# A nanobody against a Paenibacillus nucleotidyltransferase domain

The starting design was a 122-residue nanobody (VHH) that sat with all three CDR loops against a nucleotidyltransferase domain-containing protein from Paenibacillus. All structures here were predicted, and every change in binding was computed from them rather than measured.

Target sequence: MRSSEISNLNFLVEKEKLALAEVLHRIEGPFKVREAILFGSKARGDFEQESDIDLLVLTELEDHPENRHYLSDMLFDVNPCYEPPISVTYFNKDDWDSGKVLPTFKSNVLKDGVQVVF

Starting design: EVQLVESGGRLVRTGGSLRLSCAASGRIDRNYAVGWFRQAPGKEREVVAAIMWKLGYTWHADFVKGRFTISRDNAKNTVYLQMNSLKPEDTAVYYCAAAPGGFTLDSDNYYWGQGTQVTVSS

Predicted structure:
């Protein structure tokens, strides 16, 4: 899986790059973000103009209901500020590495994803 | 926040088919995952199949591959489990469960439905 700085993500237009940077800036600390990965149609290059930006975030936060509620509320507040919406999927990094994630989803992200340097 | 209601469980004969439904209401974000779990008396709950709501990725446990199929109807906010070639060992209470952000196969941190009984007789 390749890595790229946000400015070098050629499949995003400038407003999308700015939105991605702002979302990551706002969530990095509270979510204890370890890695960010773009996937889905934008990363594959088979997208429509209005397609969501699909973002996977791997965190140091434990899988607790309080953490899930906190993340959902944060994303609800951040996401309406941007067009197109940024769809965030998140997992604890250790859960991701240990095979607890749906294999079909993980294999597709590993095949098509772009790790974001931010 | 999220409410899940299962339906469709009933008594069927070995070799029969059933479709279970999981209707979701409340706040369902596009990054939710939904799974079907089952629990037979005296056994631990086990994951049967899962689907990532918006993304559409599916997964099925090996013990049901080729027999069960998970699917969704976004317009009805409903997830289905089509169960074919049923066997007595499929007898269990079937639960649907949903989680925001992601879905791990062994986590208990979900919104759970109340369950629907499936009984397969010989």

Numbering is sequential along each chain and follows no antibody scheme. In CDR1, Arg27 and Arg30 formed salt bridges with target Asp73 and Asp52, respectively. In CDR2, Lys54 paired with target Asp52 and Asp54, while neighbouring nonpolar and aromatic side chains covered target Phe39, Leu102 and Phe105. CDR3 made backbone hydrogen bonds to target Arg68, Tyr90 and Lys100.

Each candidate was built on the best design so far, called the reference, and compared with it.

## CDR3 between target Arg68 and Lys100

The first candidate combined G101H, G102H, D106F and N109Q. Binder Gly101 had bonded backbone to backbone with target Tyr90, Gly102 had grazed that area, Asp106 had paired with target Lys100, and Asn109 had touched target Asp63 and Pro65. Carrying these replacements, the binder formed a weaker predicted interaction than the reference. It could not be placed reliably on the target. Histidines may have crowded the glycine turn, but no replacement was isolated.

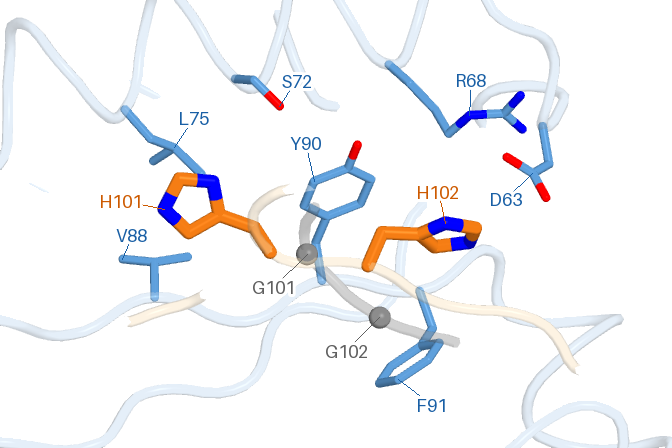
G101H and G102H near target Arg68, Tyr90 and Phe91, with old side chains gray, new ones orange and target residues blue. Throughout, dashed lines are the polar contacts of just the one model drawn; only those that persist from model to model count as bonds in the text.

Next came A99R, T104G, L105I and N109D. Binder Ala99 had grazed target Arg68, Thr104 had rested against target Phe91, Asp95 and Lys100, and Leu105 and Asn109 had bonded to the target backbone at Lys100 and Asp63, respectively. The predicted outcome for engagement of the target was a loss. None of the new residues kept a lasting contact, and binder Asp106 lost its salt bridge, suggesting that the loop had shifted.

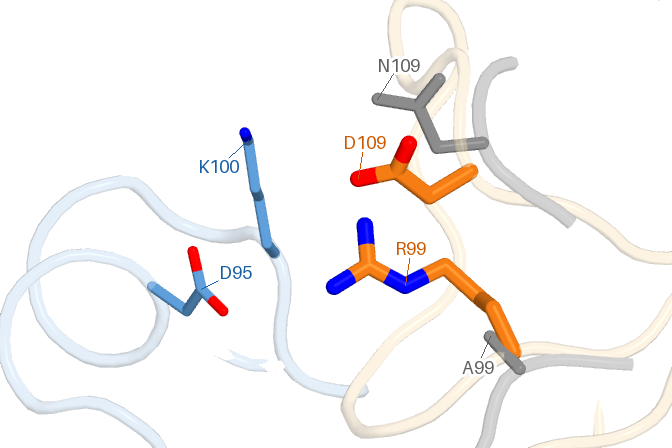
N109D and A99R, with the old binder laid onto the new pose beside target Asp95 and Lys100.

D106T alone removed the carboxylate that had paired with target Lys100. The computed binding call was unchanged relative to the reference. Threonine only brushed the lysine, while binder Tyr111 settled against target His69. The salt bridge apparently contributed little, as is common where water competes for charged groups.

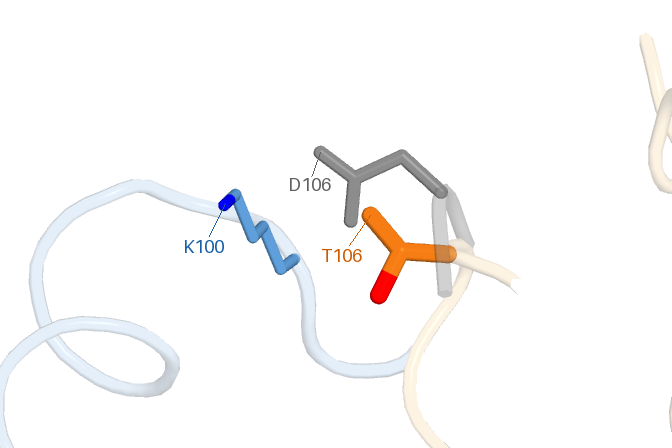
D106T beside target Lys100.

D108E lengthened an acidic side chain that had no consistent partner on the target. With it, modelled binding came out about equal to the reference. Glutamate found no partner either. Binder Ser107 lost its hydrogen bond to target Asp63, perhaps offset by new packing on target His64 and His69.

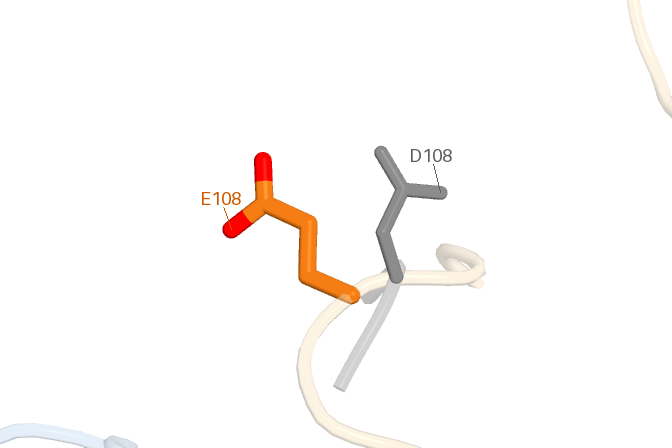
D108E, with no target residue close enough to be drawn.

G101S added a side chain where glycine had bonded to the backbone of target Tyr90. Carrying it, the binder formed a predicted interaction that matched that of the reference. Serine gave up the backbone bond but hydrogen-bonded to target Asp63 and lay against target Arg68 and Tyr90, apparently an even trade.

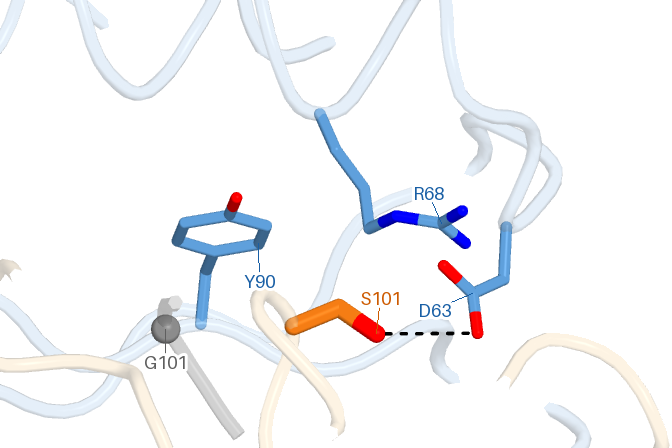
G101S among target Asp63, Arg68 and Tyr90.

P100F replaced a proline that had leaned on target Arg68 and bonded to it through the backbone. The expected outcome for target engagement was no real change. Phenylalanine kept that bond and packed against target Ser72 and Tyr90 instead, so extra bulk seemed tolerated but unrewarded. The starting design remained the reference.

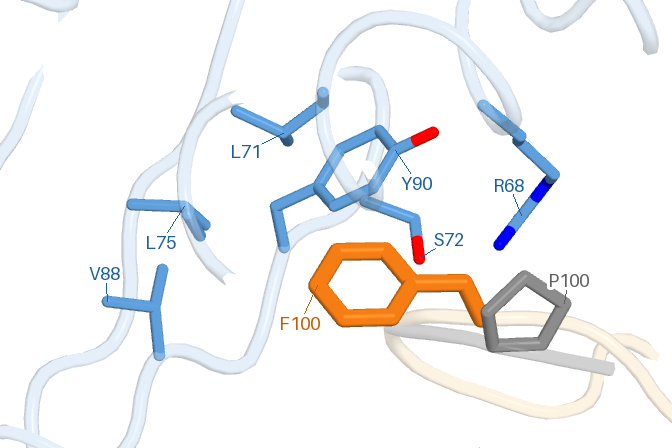
P100F near target Arg68, Ser72 and Tyr90.

## The target's Asp54 patch and Arg68 helix

One candidate joined L55Y, D106T, N109A and Y110M. Binder Leu55 had touched target Phe39 and Phe105, Asp106 had paired with target Lys100, Asn109 had met target Asp63 and Pro65, and Tyr110 had lacked a stable contact. The computed binding call improved, and all four replacements passed into the new reference.

Binder Tyr55 stayed against target Phe39 and added a hydrogen bond to target Asp54, a natural fit for a ring bearing a hydroxyl. Binder Met110 lay along target Pro65, Arg68 and His69, while Ala109 and Thr106 made little or no contact. Tyr55 and Met110 were plausible contributors, but neither was introduced alone.

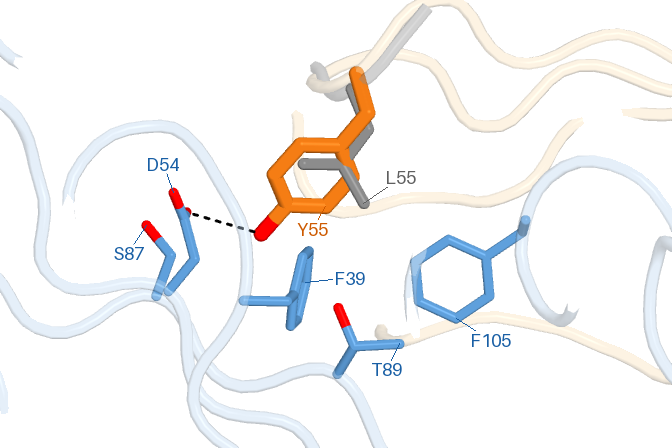
L55Y near target Phe39, Asp54 and Phe105.

P100G removed the proline ring, which now rested on target Ser72 while the backbone bonded to target Arg68 and Tyr90. With glycine, predicted binding came out weaker than for the reference. The backbone bonds survived, but the Ser72 contact did not. Lost packing and a more flexible loop were both likely costs.

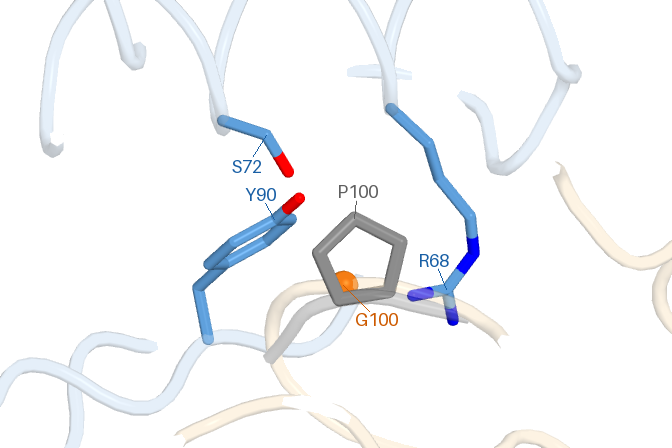
P100G beside target Arg68, Ser72 and Tyr90.

F103V shrank a residue that had only skimmed target Arg68, Phe91 and Leu102. Carrying it, the binder formed a weaker modelled interaction than the reference. Valine reached target Tyr90, but binder Ala50, Thr58 and Trp59 lost contacts along target Leu102 to Thr104. The phenylalanine may have braced that part of the binder despite touching the target so little.

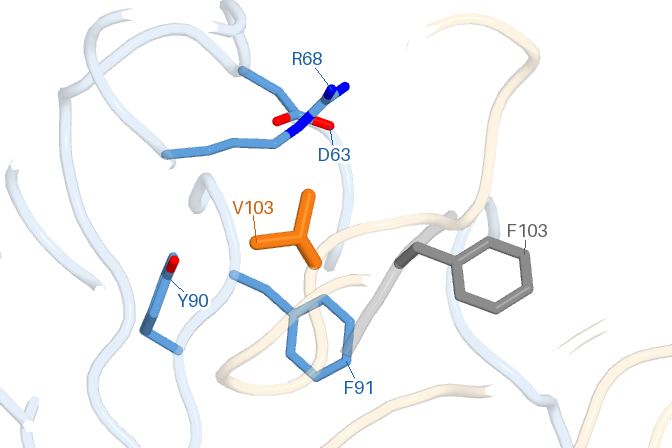
F103V near target Arg68, Tyr90 and Phe91.

## The CDR3 turn and its flanks

A33G, T104V, L105R and M110D came together. Binder Ala33 had no regular target contact, Thr104 had touched target Asp95 and Lys100, Leu105 had held target Lys100 and Leu102, and Met110 had covered the target's Arg68 helix. The predicted outcome for engagement was a large loss. No dependable pose emerged, so contacts could not explain it, although putting charges into nonpolar packing positions was a possible cause.

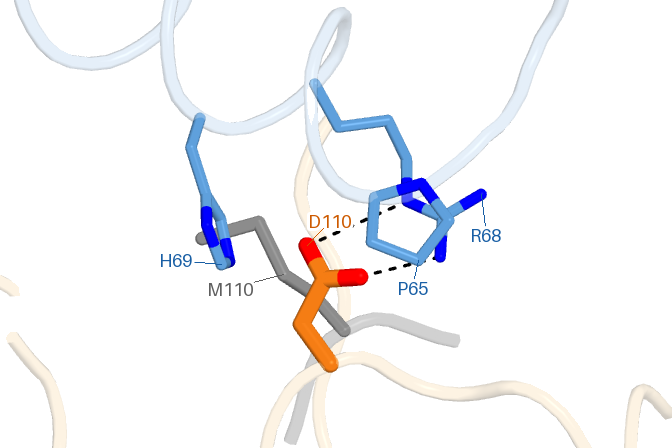
M110D with target Pro65, Arg68 and His69.

Another candidate carried Y55M, P100L, T104Y and T106Y. Binder Tyr55 had bonded to target Asp54, Pro100 to target Arg68 and Tyr90, and both threonines had lain near target Lys100. The computed binding call was much weaker than for the reference. The hydrogen bonds from binder positions 55 and 100 disappeared, as did the one from Gly102 to target Arg68. Binder Tyr104 gained contacts, including the backbone of target Asn92, but these probably could not repay the lost bonds.

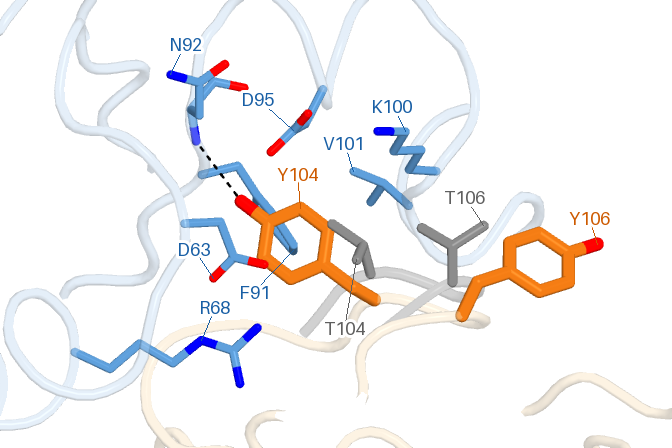
T104Y and T106Y near target Phe91, Asn92, Asp95 and Lys100.

G102I put a branched side chain on a residue whose backbone had bonded to target Arg68. With it, predicted binding came out far weaker than for the reference. The binder had no reliable placement. The turn probably needed glycine's small size or its access to unusual backbone angles.

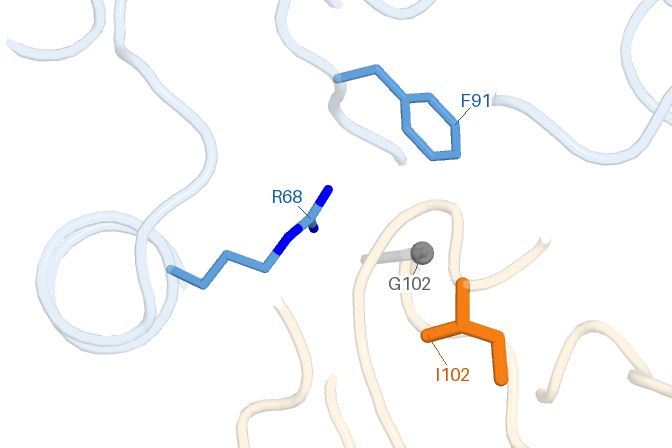
G102I laid onto the earlier design's pose, beside target Arg68 and Phe91.

A99N, L105Y, T106S and M110D followed. Binder Ala99 and Thr106 had grazed target Arg68 and Lys100, respectively, Leu105 had held target Lys100 and Leu102, and Met110 had lain on the target helix. The modelled outcome for engagement was a loss. Binder Asn99 hydrogen-bonded to target Arg68 and Asp110 formed a salt bridge with it, yet that arginine lost its bonds to the backbone of binder Pro100 and Gly102. Binder Tyr105 also lacked leucine's backbone bond to target Lys100. The new side-chain bonds seemed a poor substitute.

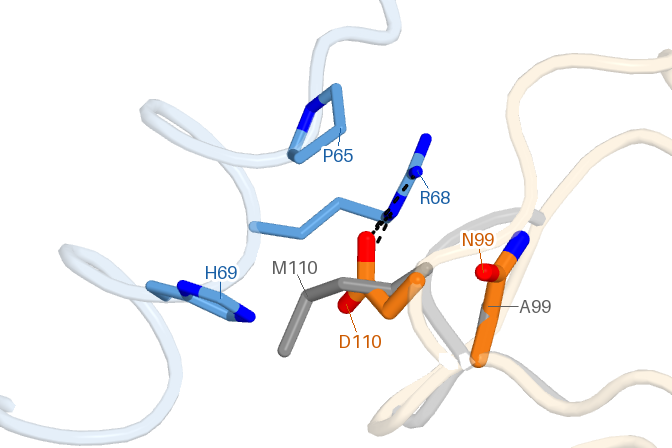
M110D and A99N beside target Pro65, Arg68 and His69.

A99N was then tried alone, replacing the alanine that had grazed target Arg68. The predicted binding call improved, and this candidate became the reference. Asparagine packed against the arginine, and binder Thr104 and Leu105 gained packing on target Phe91 and Lys100, respectively. A modest polar side chain apparently filled spare room, which suggested that the preceding loss involved the accompanying replacements.

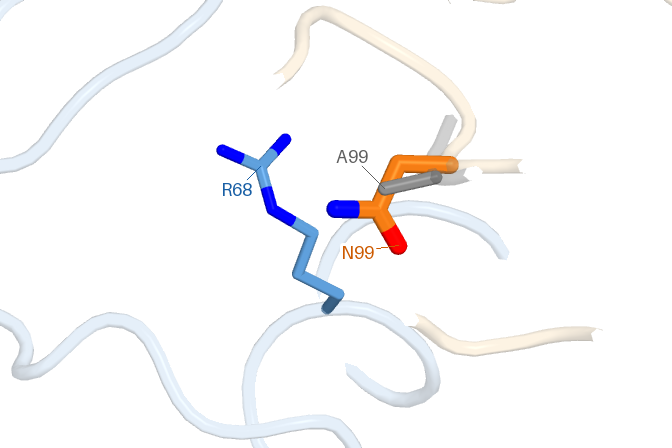
A99N beside target Arg68.

T104Y enlarged a threonine that now hydrogen-bonded to target Asp63 and touched target Phe91 and Asp95. Carrying it, the binder formed a weaker predicted interaction than the reference. Tyrosine kept the packing and bonded to the backbone of target Asn92 instead, but binder Pro100 and Gly102 lost their bonds to target Arg68. Both candidates containing T104Y showed this loss, suggesting that the ring displaced the turn.

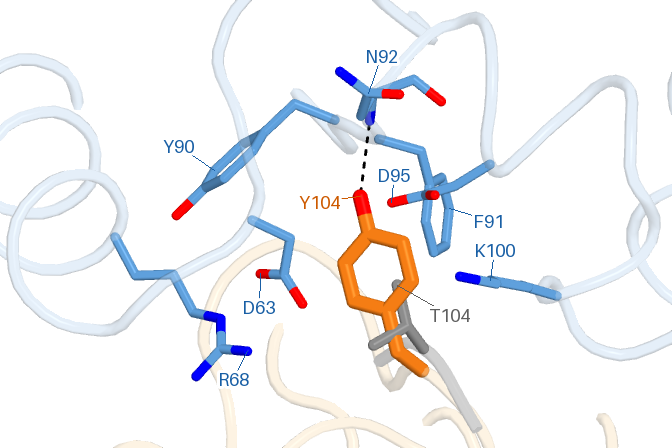
T104Y among target Asp63, Arg68, Phe91, Asn92 and Asp95.

## Around the target's strands, from Tyr90 to Asp54

V34M changed a CDR1 residue with no lasting target contact. With it, computed binding came out weaker than for the reference. Methionine also stayed clear of the target, yet binder residues 100 to 102 lost backbone bonds to target Arg68 and Tyr90. This position usually points into the nanobody core, so a longer side chain may have shifted CDR3 indirectly.

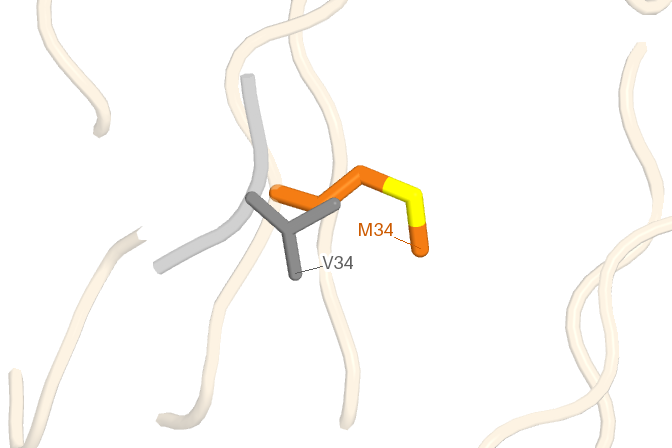
V34M, with no target residue near enough to be drawn.

P100T replaced the proline that had rested on target Ser72 and bonded through its backbone to target Arg68 and Tyr90. The predicted outcome for engagement was an improvement, and the replacement joined the reference. Threonine retained those contacts and added hydrogen bonds to target Ser72 and Tyr90. Its hydroxyl probably made the difference, since phenylalanine, glycine and leucine offered no such group.

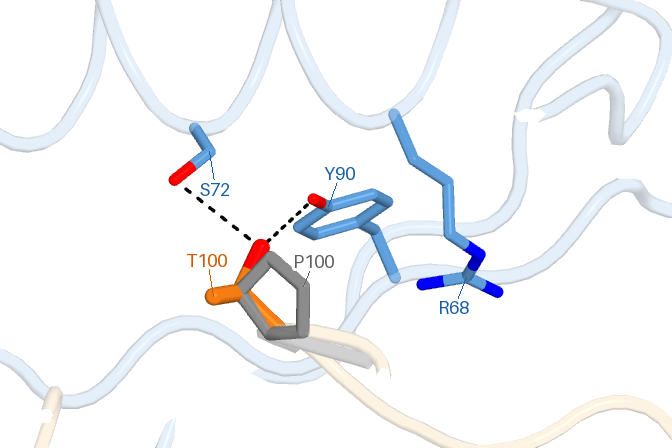
P100T beside target Arg68, Ser72 and Tyr90.

Y55R exchanged the tyrosine that had lain against target Phe39 and hydrogen-bonded to target Asp54. The computed binding call weakened relative to the reference. Arginine formed a salt bridge with Asp54 but left Phe39, and binder Lys54 lost its packing on target Ser87. Charge pairing alone seemed insufficient for a patch that was partly nonpolar.

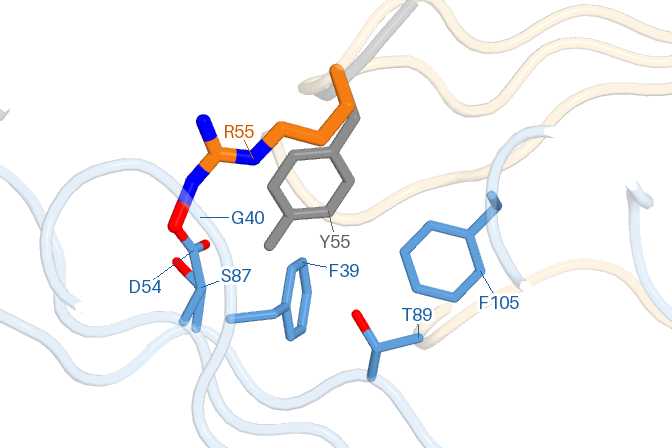
Y55R near target Phe39, Asp54 and Ser87.

## The interface as a whole

The best design carried L55Y, A99N, P100T, D106T, N109A and Y110M. It was predicted to bind far better than the starting design, with a confidently modelled interface.

Final design: EVQLVESGGRLVRTGGSLRLSCAASGRIDRNYAVGWFRQAPGKEREVVAAIMWKYGYTWHADFVKGRFTISRDNAKNTVYLQMNSLKPEDTAVYYCAANTGGFTLTSDAMYWGQGTQVTVSS

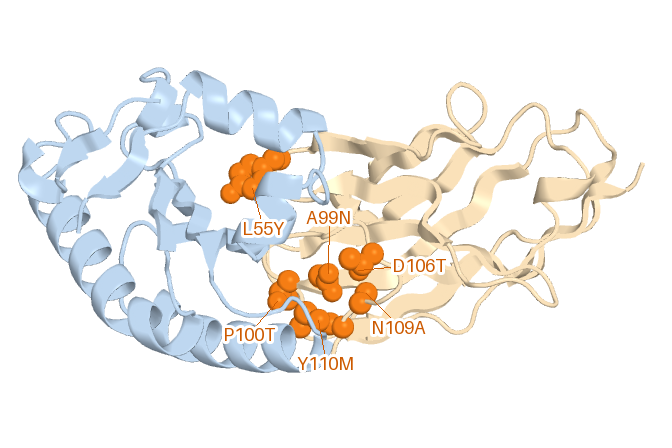
The final complex, with the target pale blue, the binder pale orange and side chains that differ from the start as orange spheres.

The predictions favored a CDR3 whose backbone stayed bonded to target Arg68, Tyr90 and Lys100. The clearest gains came from modest polar side chains on the binder: Asn99 against target Arg68, and Thr100 offering a hydroxyl to target Ser72 and Tyr90. They also favored keeping binder Gly102 in the turn, the large Phe103 beside it, the compact Thr104 and, in CDR1, Val34. Nonpolar Leu105 and Met110 looked suitable too, though they were changed only in combinations.

In CDR2, the predictions preferred a polar aromatic at position 55, able to meet both target Phe39 and Asp54. Binder Met52, Tyr57 and Trp59 covered target Leu102 to Phe105, and binder Arg30 and Lys54 paired with target Asp52, but none of these was varied. Binder positions 106 and 108 tolerated the small changes tried singly.

The predictions disfavored bulk at binder positions 102 and 104, glycine at 100, and new salt bridges that came at the expense of nonpolar packing or the loop's backbone hydrogen bonds.